# Designing an antibody Fv against ThiS

The target is the bacterial thiamine biosynthesis protein ThiS.

Target sequence: MNLIINGENREIIHSSTVLELLQELSLNPEITIVERNLEIVGKELYGNEPIAAGDAIEIIRFMGGG

Starting Fv, with VH and VL each numbered sequentially: VH: QVQLQQSGGGLVQPGGSMKIFCAASGFSFSNTIMDWVRQSPEKGLEWVAEIESFLSDYETYYAESVKGRFTITRDDSKSRMSLQMNSLRAEDTGIYYCSGQLRFILYWGQGTTVTVSS VL: DIQLTQTPLSLPVSLGDQASISCRSSQSLQLLFGINLLHWYLQKPGQSPKLLIYKASKRESGVPDRFSGSGSGTDFTLKISSVEAEDLGVYFCSQSISFFTFGGGTKLEIK

Modelled complex:
């Protein structure tokens, strides 16, 4: 499916949830904040929050110390 | 299928320089964090360098043993990664693997040998 | 840095034996949702490492079910229920929490 990730259209192949998206991109969910369609997704919801084609996803990473 | 094809390598004298290359196919290179890992009999497998994807503005990270001497770069339009190695030392001798992170897992190229010897 | 300690360093076996390899981490490798970023690779002579087990317990596609991984947090185990000749080589554990570190390897060889 195609998503808009940080303002760019990107093809995502193996994901149906926010958690799976972070895993596909090799992003650590503990230091990553996700906004889906202008709403922050709570970290506890990553495993169950669905993603759909055309969703606008904003990904913010905390890179403290590394 | 993921393919990482490496080139470059060979014999170089201490203090010399060398550039090694990795060409990628079969996955979304621009979405992928890329790494170099080396292997020697003395130290085993040792992570060397990483270059982030566009999600982290192509930020680079280096193992302390190579910082200031090695430079990792990428060209997403050519699906290519490079490692420039300067001021080479005998302890840099080893097999260098190009690696891509797919779902936190390293997928490895065939390896290229760098030998630093007088 | 996260240090990984593998034991044993060498594991001589007869074909058909069970084999067990341990990997211990200096820090927890467990993330949210019980995800453990500890992976097992097999390197056969003259080859690059190949993934066997990812996220502690999941087999990569094409890996026989005689391979199993277990553990969480800091203590992890790879087991081979009945060793075959194609299983010989060096086994490495690796963490992917903070960049990468690797265990020192376990050479599985015929005694």

Every structure and binding effect described here is computed rather than measured.

## The target's strands and the loop at Ser26–Glu30

The first variant combines VH Asn31→Leu, Phe54→Tyr and Ser56→Thr, for a predicted gain. VH Leu31 keeps asparagine's contact with target Leu25 and also reaches Arg10. Where phenylalanine simply rested against Arg10, VH Tyr54 hydrogen-bonds to that residue and to the Ile5 backbone, and lies against Glu8. VH Thr56 trades a hydrogen bond to target Arg61 for close packing. The tyrosine hydroxyl is an attractive explanation, but the substitutions arrive together and share the credit. All three enter the baseline, the best design so far.

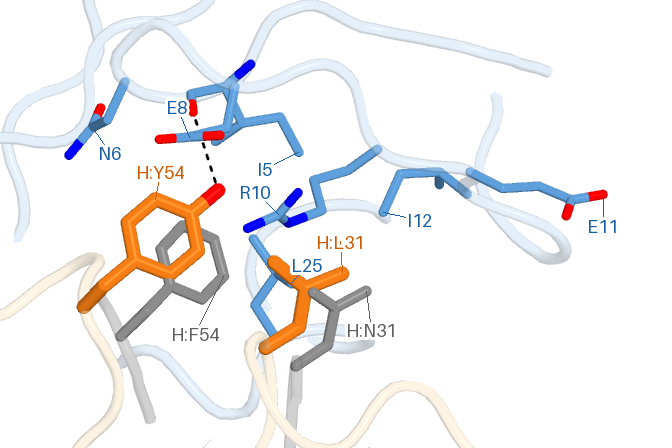
VH Asn31→Leu and Phe54→Tyr near target Ile5, Glu8, Arg10 and Leu25, with old side chains gray, new ones orange and target residues blue. Here and below, any dashes link polar atoms that lie close in one sampled model; only those that persist from model to model count as bonds in the text.

VH Ser28→Ala and Phe104→Leu with VL Phe99→Asn give a large predicted loss. The variant cannot be placed reliably on the target, so only the old contacts offer clues. VH Ser28 grazes target Glu11 and VL Phe99 has no stable partner, whereas VH Phe104, in CDR-H3, spans Gln23, Ser26, Leu27 and Asn28. Removing that broad ring is the likeliest cause, though unproven.

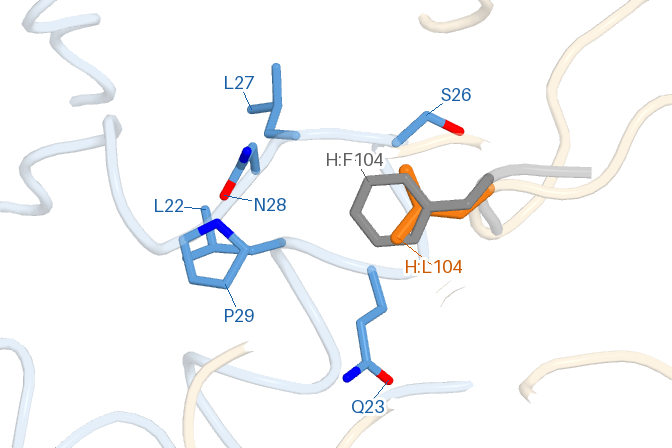
VH Phe104→Leu beside target Gln23, Ser26, Leu27 and Asn28.

On its own, VL Leu32→Ile brings a predicted loss. This CDR-L1 residue keeps its backbone hydrogen bond and packing with target Glu30, and even adds Pro29, so the contacts do not explain the result. Isoleucine branches closer to the backbone than leucine and may suit the loop's shape less well.

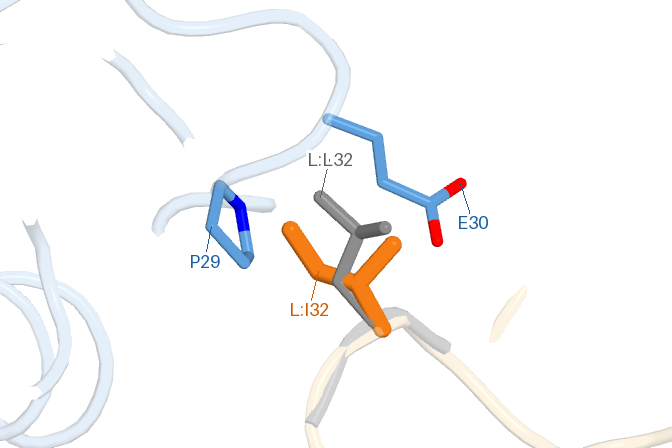
VL Leu32→Ile next to target Pro29 and Glu30.

Combining VH Ser28→Tyr with VL Leu31→Tyr and Phe33→Leu produces a large predicted loss, and the binding mode becomes uncertain. In the baseline, VL Leu31 touches target Asn28, while VL Phe33 lies against Leu19 and Tyr46. Shrinking that ring could uncover a hydrophobic patch, and either new tyrosine could crowd its surroundings; this variant cannot separate the possibilities.

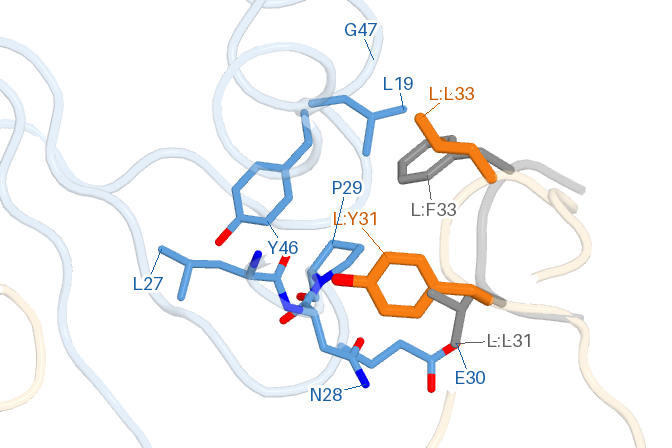
VL Phe33→Leu and Leu31→Tyr, overlaid on the baseline pose, near target Leu19, Asn28 and Tyr46.

## The heavy-chain loops

A large predicted loss follows VH Ser28→Gly with Asp57→Gly, and no dependable pose emerges. The old contacts say little, since the serine only brushes target Glu11 and the aspartate has no persistent partner. Glycine allows more backbone freedom, so these substitutions may loosen CDR-H1 and CDR-H2.

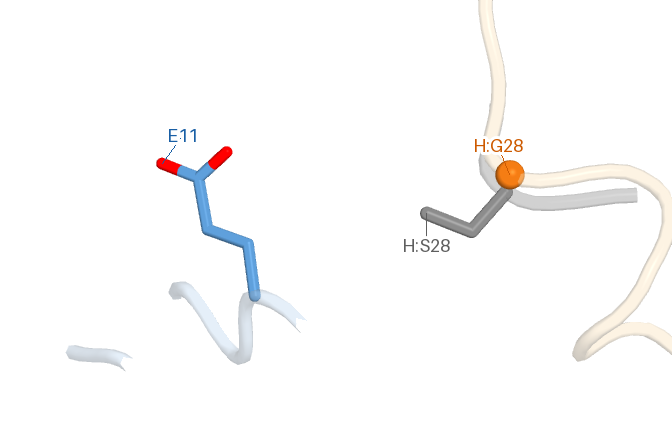
VH Ser28→Gly near target Glu11, superimposed on the baseline pose.

Pairing VH Ser28→Asn with Tyr54→Trp also gives a large predicted loss, with the Fv's placement unresolved. Tryptophan is bulkier than tyrosine and lacks its hydroxyl, so it may not reproduce the hydrogen bonds to target Ile5 and Arg10. However, every variant that changes VH Ser28 has fared badly, always alongside other substitutions, so that position remains a suspect too.

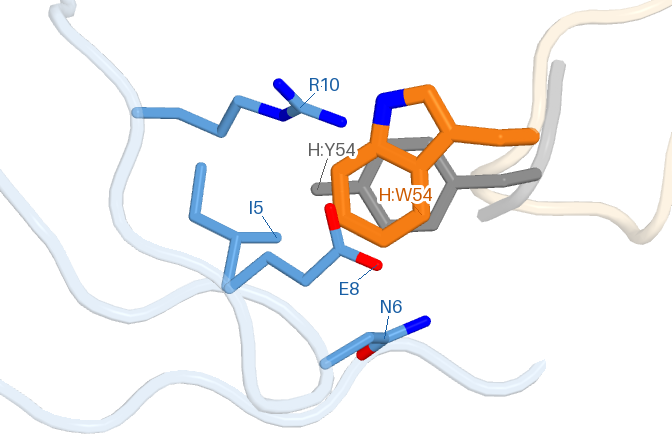
VH Tyr54→Trp among target Ile5, Asn6, Glu8 and Arg10.

VH Arg103→Leu alone causes a large predicted loss. The model no longer settles on a convincing complex. Arginine's steady contact here is a hydrogen bond from its backbone to target Ser26, which leucine could in principle retain. The side chain evidently matters as well, perhaps because a branched hydrocarbon is ill suited to the polar surroundings of target Gln23, Glu24 and Ser26.

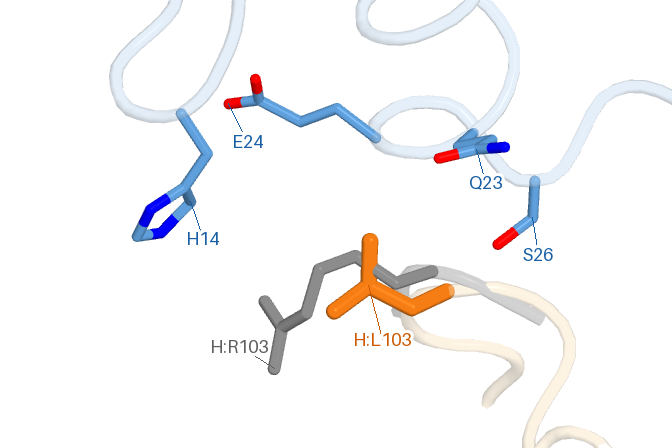
VH Arg103→Leu near target Gln23, Glu24 and Ser26.

With VH Tyr54→Asp and VL Phe99→Met, the result is a predicted loss. The aspartate forms a salt bridge with target Arg10, but gives up the ring's packing and the bond to the Ile5 backbone, and sits close to the like-charged Glu8. Neither residue at VL 99 makes a lasting contact. A reasonable inference is that a neutral ring suits this mixed-charge surface better than an acid.

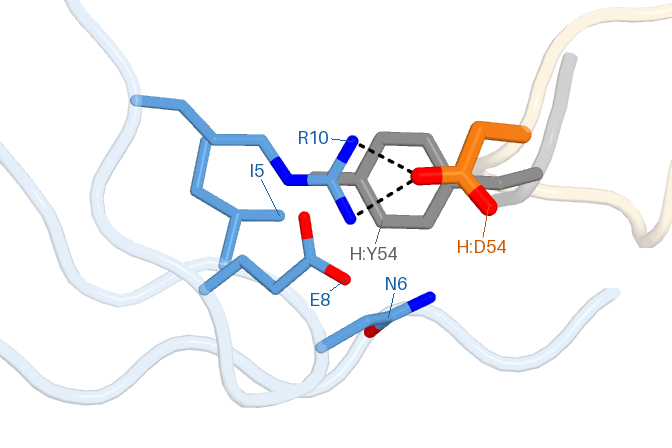
VH Tyr54→Asp with target Ile5, Glu8 and Arg10.

## CDR-L1 and CDR-H2

The variant carrying VL Leu32→Pro and Ile97→Leu shows a predicted loss. Proline still touches target Glu30, but the backbone hydrogen bond disappears, as expected for a residue with no amide hydrogen to donate. VL Leu97, in CDR-L3, adds only a faint contact with target Asn28. The missing bond may contribute, although isoleucine at VL 32 kept it and still fell short.

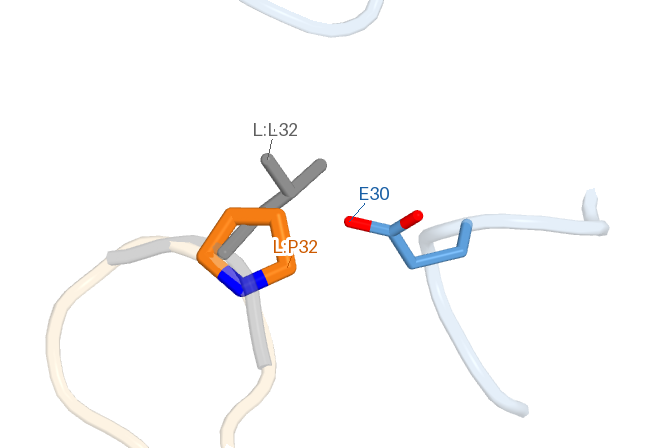
VL Leu32→Pro beside target Glu30.

Together, VH Ser30→Gly, Tyr54→Leu and Asp57→Gly lead to a large predicted loss. No trustworthy pose remains to inspect. In the baseline, VH Ser30 and Tyr54 both hydrogen-bond to target Arg10, and neither replacement side chain can do so. Weaker anchoring on that strand and added flexibility from the glycines are both plausible.

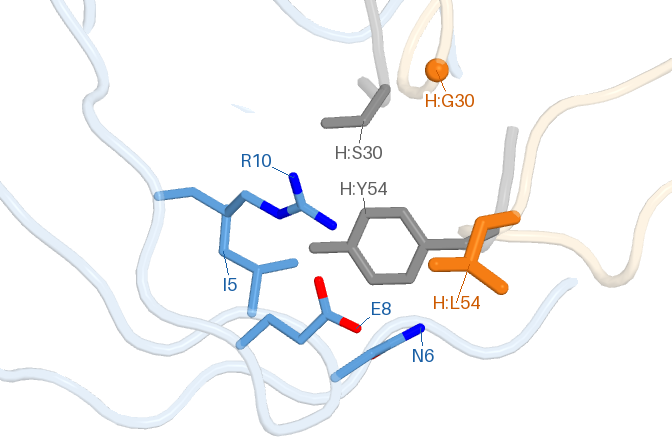
VH Tyr54→Leu and Ser30→Gly near target Ile5, Glu8 and Arg10.

VH Ile105→Gly with VL Ile35→Trp yields a large predicted gain. Isoleucine at VL 35 scarcely reaches target Leu19 and Gln23, but the broad indole settles against both and against Pro29. VL Phe33 also picks up Pro29 and VL Lys55 presses against Gln23, while VH Leu55 leaves target Leu25 and VL Leu31 leaves Asn28.

Filling this partly hydrophobic space probably helps. VH 105 has no steady target contact before or after, but glycine could make room or reshape CDR-H3, so tryptophan cannot take sole credit. Both substitutions join the baseline.

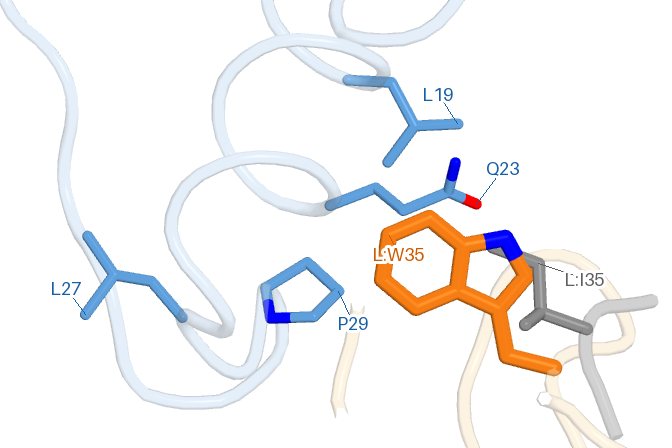
VL Ile35→Trp against target Leu19, Gln23 and Pro29.

For VH Glu52→Asp and Tyr54→Leu with VL Leu32→Ser, the outcome is a large predicted loss. The shorter acid at VH 52 loses the salt bridge to target Arg61 and hardly meets it. VH Leu54 only skims Arg10, abandoning tyrosine's contacts with Ile5, Asn6 and Glu8. VL Ser32 keeps the backbone bond to target Glu30 and adds a side-chain bond, which apparently cannot offset the other changes.

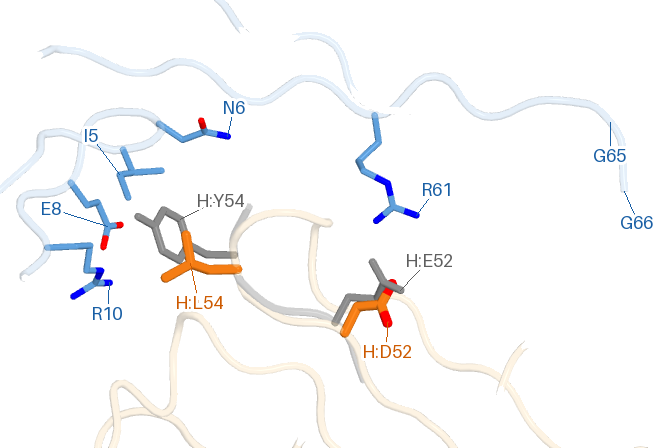
VH Tyr54→Leu and Glu52→Asp near target Ile5, Glu8, Arg10 and Arg61.

## The glycine tail, Arg61 and the helix at Gln23

VL Phe99→Pro leaves predicted binding essentially unchanged. In the current baseline, the phenylalanine rests on Gly65 in the target's C-terminal tail; proline makes only glancing contact with Gly66, while VH Leu55 regains target Leu25. The ring seems dispensable in this setting, but the baseline keeps it.

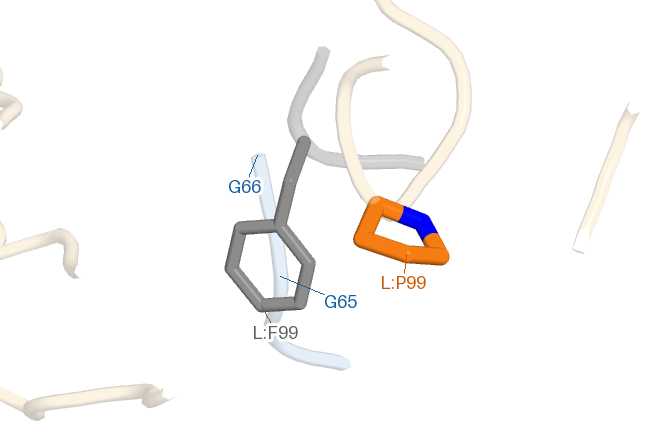
VL Phe99→Pro beside target Gly65 and Gly66.

A predicted loss accompanies VH Glu52→Asn and Tyr54→Phe with VL Ile97→Leu. VH Asn52 reduces the salt bridge with target Arg61 to a neutral hydrogen bond. VH Phe54 still lies against Glu8 and Arg10, but loses Asn6 and the bond to the Ile5 backbone. VL Leu97 brushes target Asn28, and VL Leu31 returns to it. The result is consistent with both the charge and the hydroxyl being useful, without isolating either.

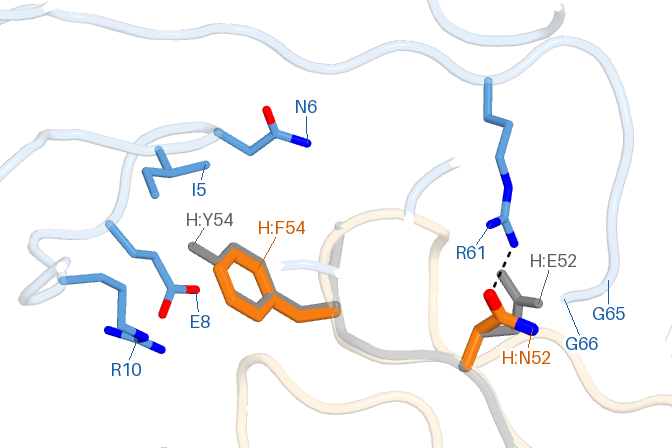
VH Tyr54→Phe and Glu52→Asn with target Ile5, Asn6, Arg10 and Arg61.

The single substitution VH Arg103→Asn delivers a predicted gain. Asparagine keeps arginine's packing against target Gln23 and its backbone bond to Ser26, then adds both side-chain and backbone-to-backbone hydrogen bonds with Gln23. A short amide seems to let CDR-H3 fit closely against the helix. Leucine, similar in size but nonpolar, did poorly on an earlier baseline, which suggests that polarity matters. VH Asn103 is carried forward.

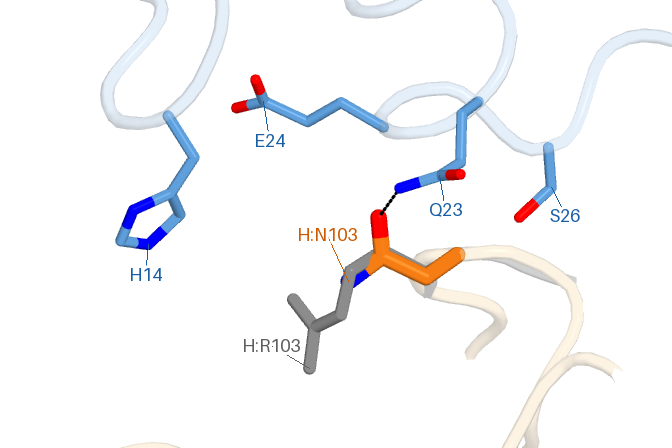
VH Arg103→Asn near target Gln23, Glu24 and Ser26.

Introducing VH Asn103→Ser and VL Leu32→Arg results in a large predicted loss. The pose is too uncertain to read new contacts from. Serine may be too short to reproduce asparagine's bonding with target Gln23. Arginine might look like a natural partner for target Glu30, but every replacement of VL Leu32 so far has come with a predicted loss, so either substitution could be responsible.

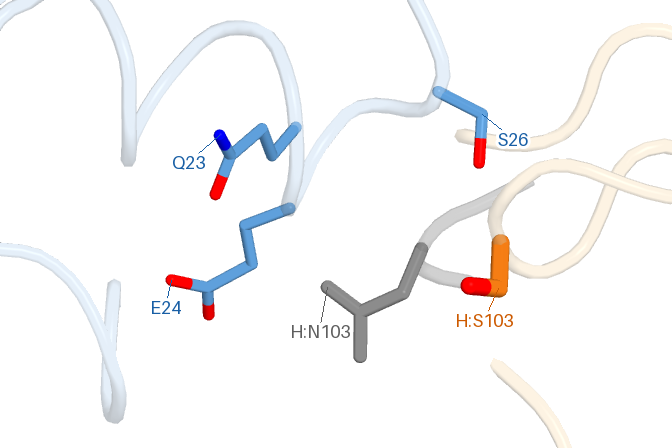
VH Asn103→Ser beside target Gln23, Glu24 and Ser26.

VH Thr56→Ala plus VL Phe99→Ile registers a predicted loss. Alanine retains little of threonine's contact with target Arg61, and isoleucine loses phenylalanine's contacts with Gly65 and Gly66. Elsewhere, VH Glu59 loses its salt bridge to Arg61, VH Glu50 its bond to the Gly66 backbone, and VH Phe104 its contact with Asn28. Since proline was tolerated at VL 99, a general loosening around Arg61 and the tail is a likelier explanation than removal of the ring alone.

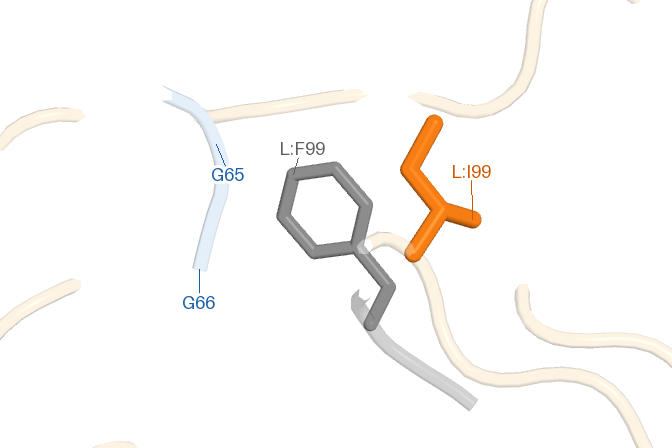
VL Phe99→Ile near target Gly65 and Gly66.

VH Asn103→Tyr and Phe104→Leu with VL Phe33→Ile incur a large predicted loss. VH Tyr103 meets target His14 and Glu24, giving up the bonds to Gln23. VH Leu104 keeps only Ser26, and VL Ile33 keeps Pro29 while losing Leu19 and Tyr46. VH Tyr61 also parts from target Gly65, and VH Leu102 from Glu24. Both backbone bonds to Ser26 survive, suggesting that they cannot hold the interface without well-fitted side chains.

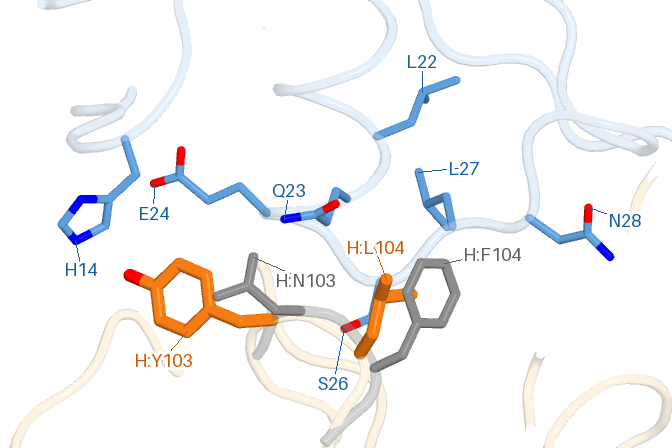
VH Asn103→Tyr and Phe104→Leu near target His14, Gln23, Glu24, Ser26 and Asn28.

## The whole interface

The best design carries VH Asn31→Leu, Phe54→Tyr, Ser56→Thr, Arg103→Asn and Ile105→Gly, together with VL Ile35→Trp. It represents a large predicted gain over the start, with a confidently modelled interface.

Final sequence: VH: QVQLQQSGGGLVQPGGSMKIFCAASGFSFSLTIMDWVRQSPEKGLEWVAEIESYLTDYETYYAESVKGRFTITRDDSKSRMSLQMNSLRAEDTGIYYCSGQLNFGLYWGQGTTVTVSS VL: DIQLTQTPLSLPVSLGDQASISCRSSQSLQLLFGWNLLHWYLQKPGQSPKLLIYKASKRESGVPDRFSGSGSGTDFTLKISSVEAEDLGVYFCSQSISFFTFGGGTKLEIK

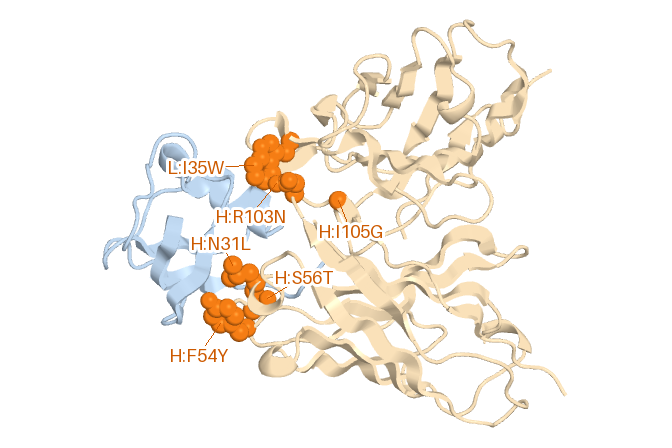
The final complex, with the target pale blue, the binder pale orange and side chains that differ from the start as orange spheres.

Around the target's helix and adjoining loop, the predictions favor a short amide at VH 103 to bond with Gln23, supported by broad aromatic side chains. VH Phe104 covers target Gln23 and Ser26–Asn28, while VL Phe33 and Trp35 cover Leu19 and Pro29, with Gly105 in VH accompanying the tryptophan. At target Glu30, they favor VL Leu32 with its backbone hydrogen bond intact. Single substitutions support the choices at VH 103 and VL 32; the others rest on combined changes.

On the target's strands, the predictions favor a neutral, hydrogen-bonding ring at VH 54 for Ile5, Glu8 and Arg10, with VH Ser30 and Leu31 also meeting Arg10. Target Arg61 is best served by full-length acids, VH Glu52 and Glu59, beside Thr56. The glycine tail takes backbone hydrogen bonds from VH Glu50 and Tyr61, and allows some latitude at VL 99.

The predictions discourage shrinking the aromatics at VH 104 and VL 33, placing an acid near target Glu8, shortening or neutralizing VH Glu52, and putting a hydrophobic side chain at VH 103. They also counsel caution at VH Ser28 and Asp57, which make little contact yet are changed only in variants with large predicted losses.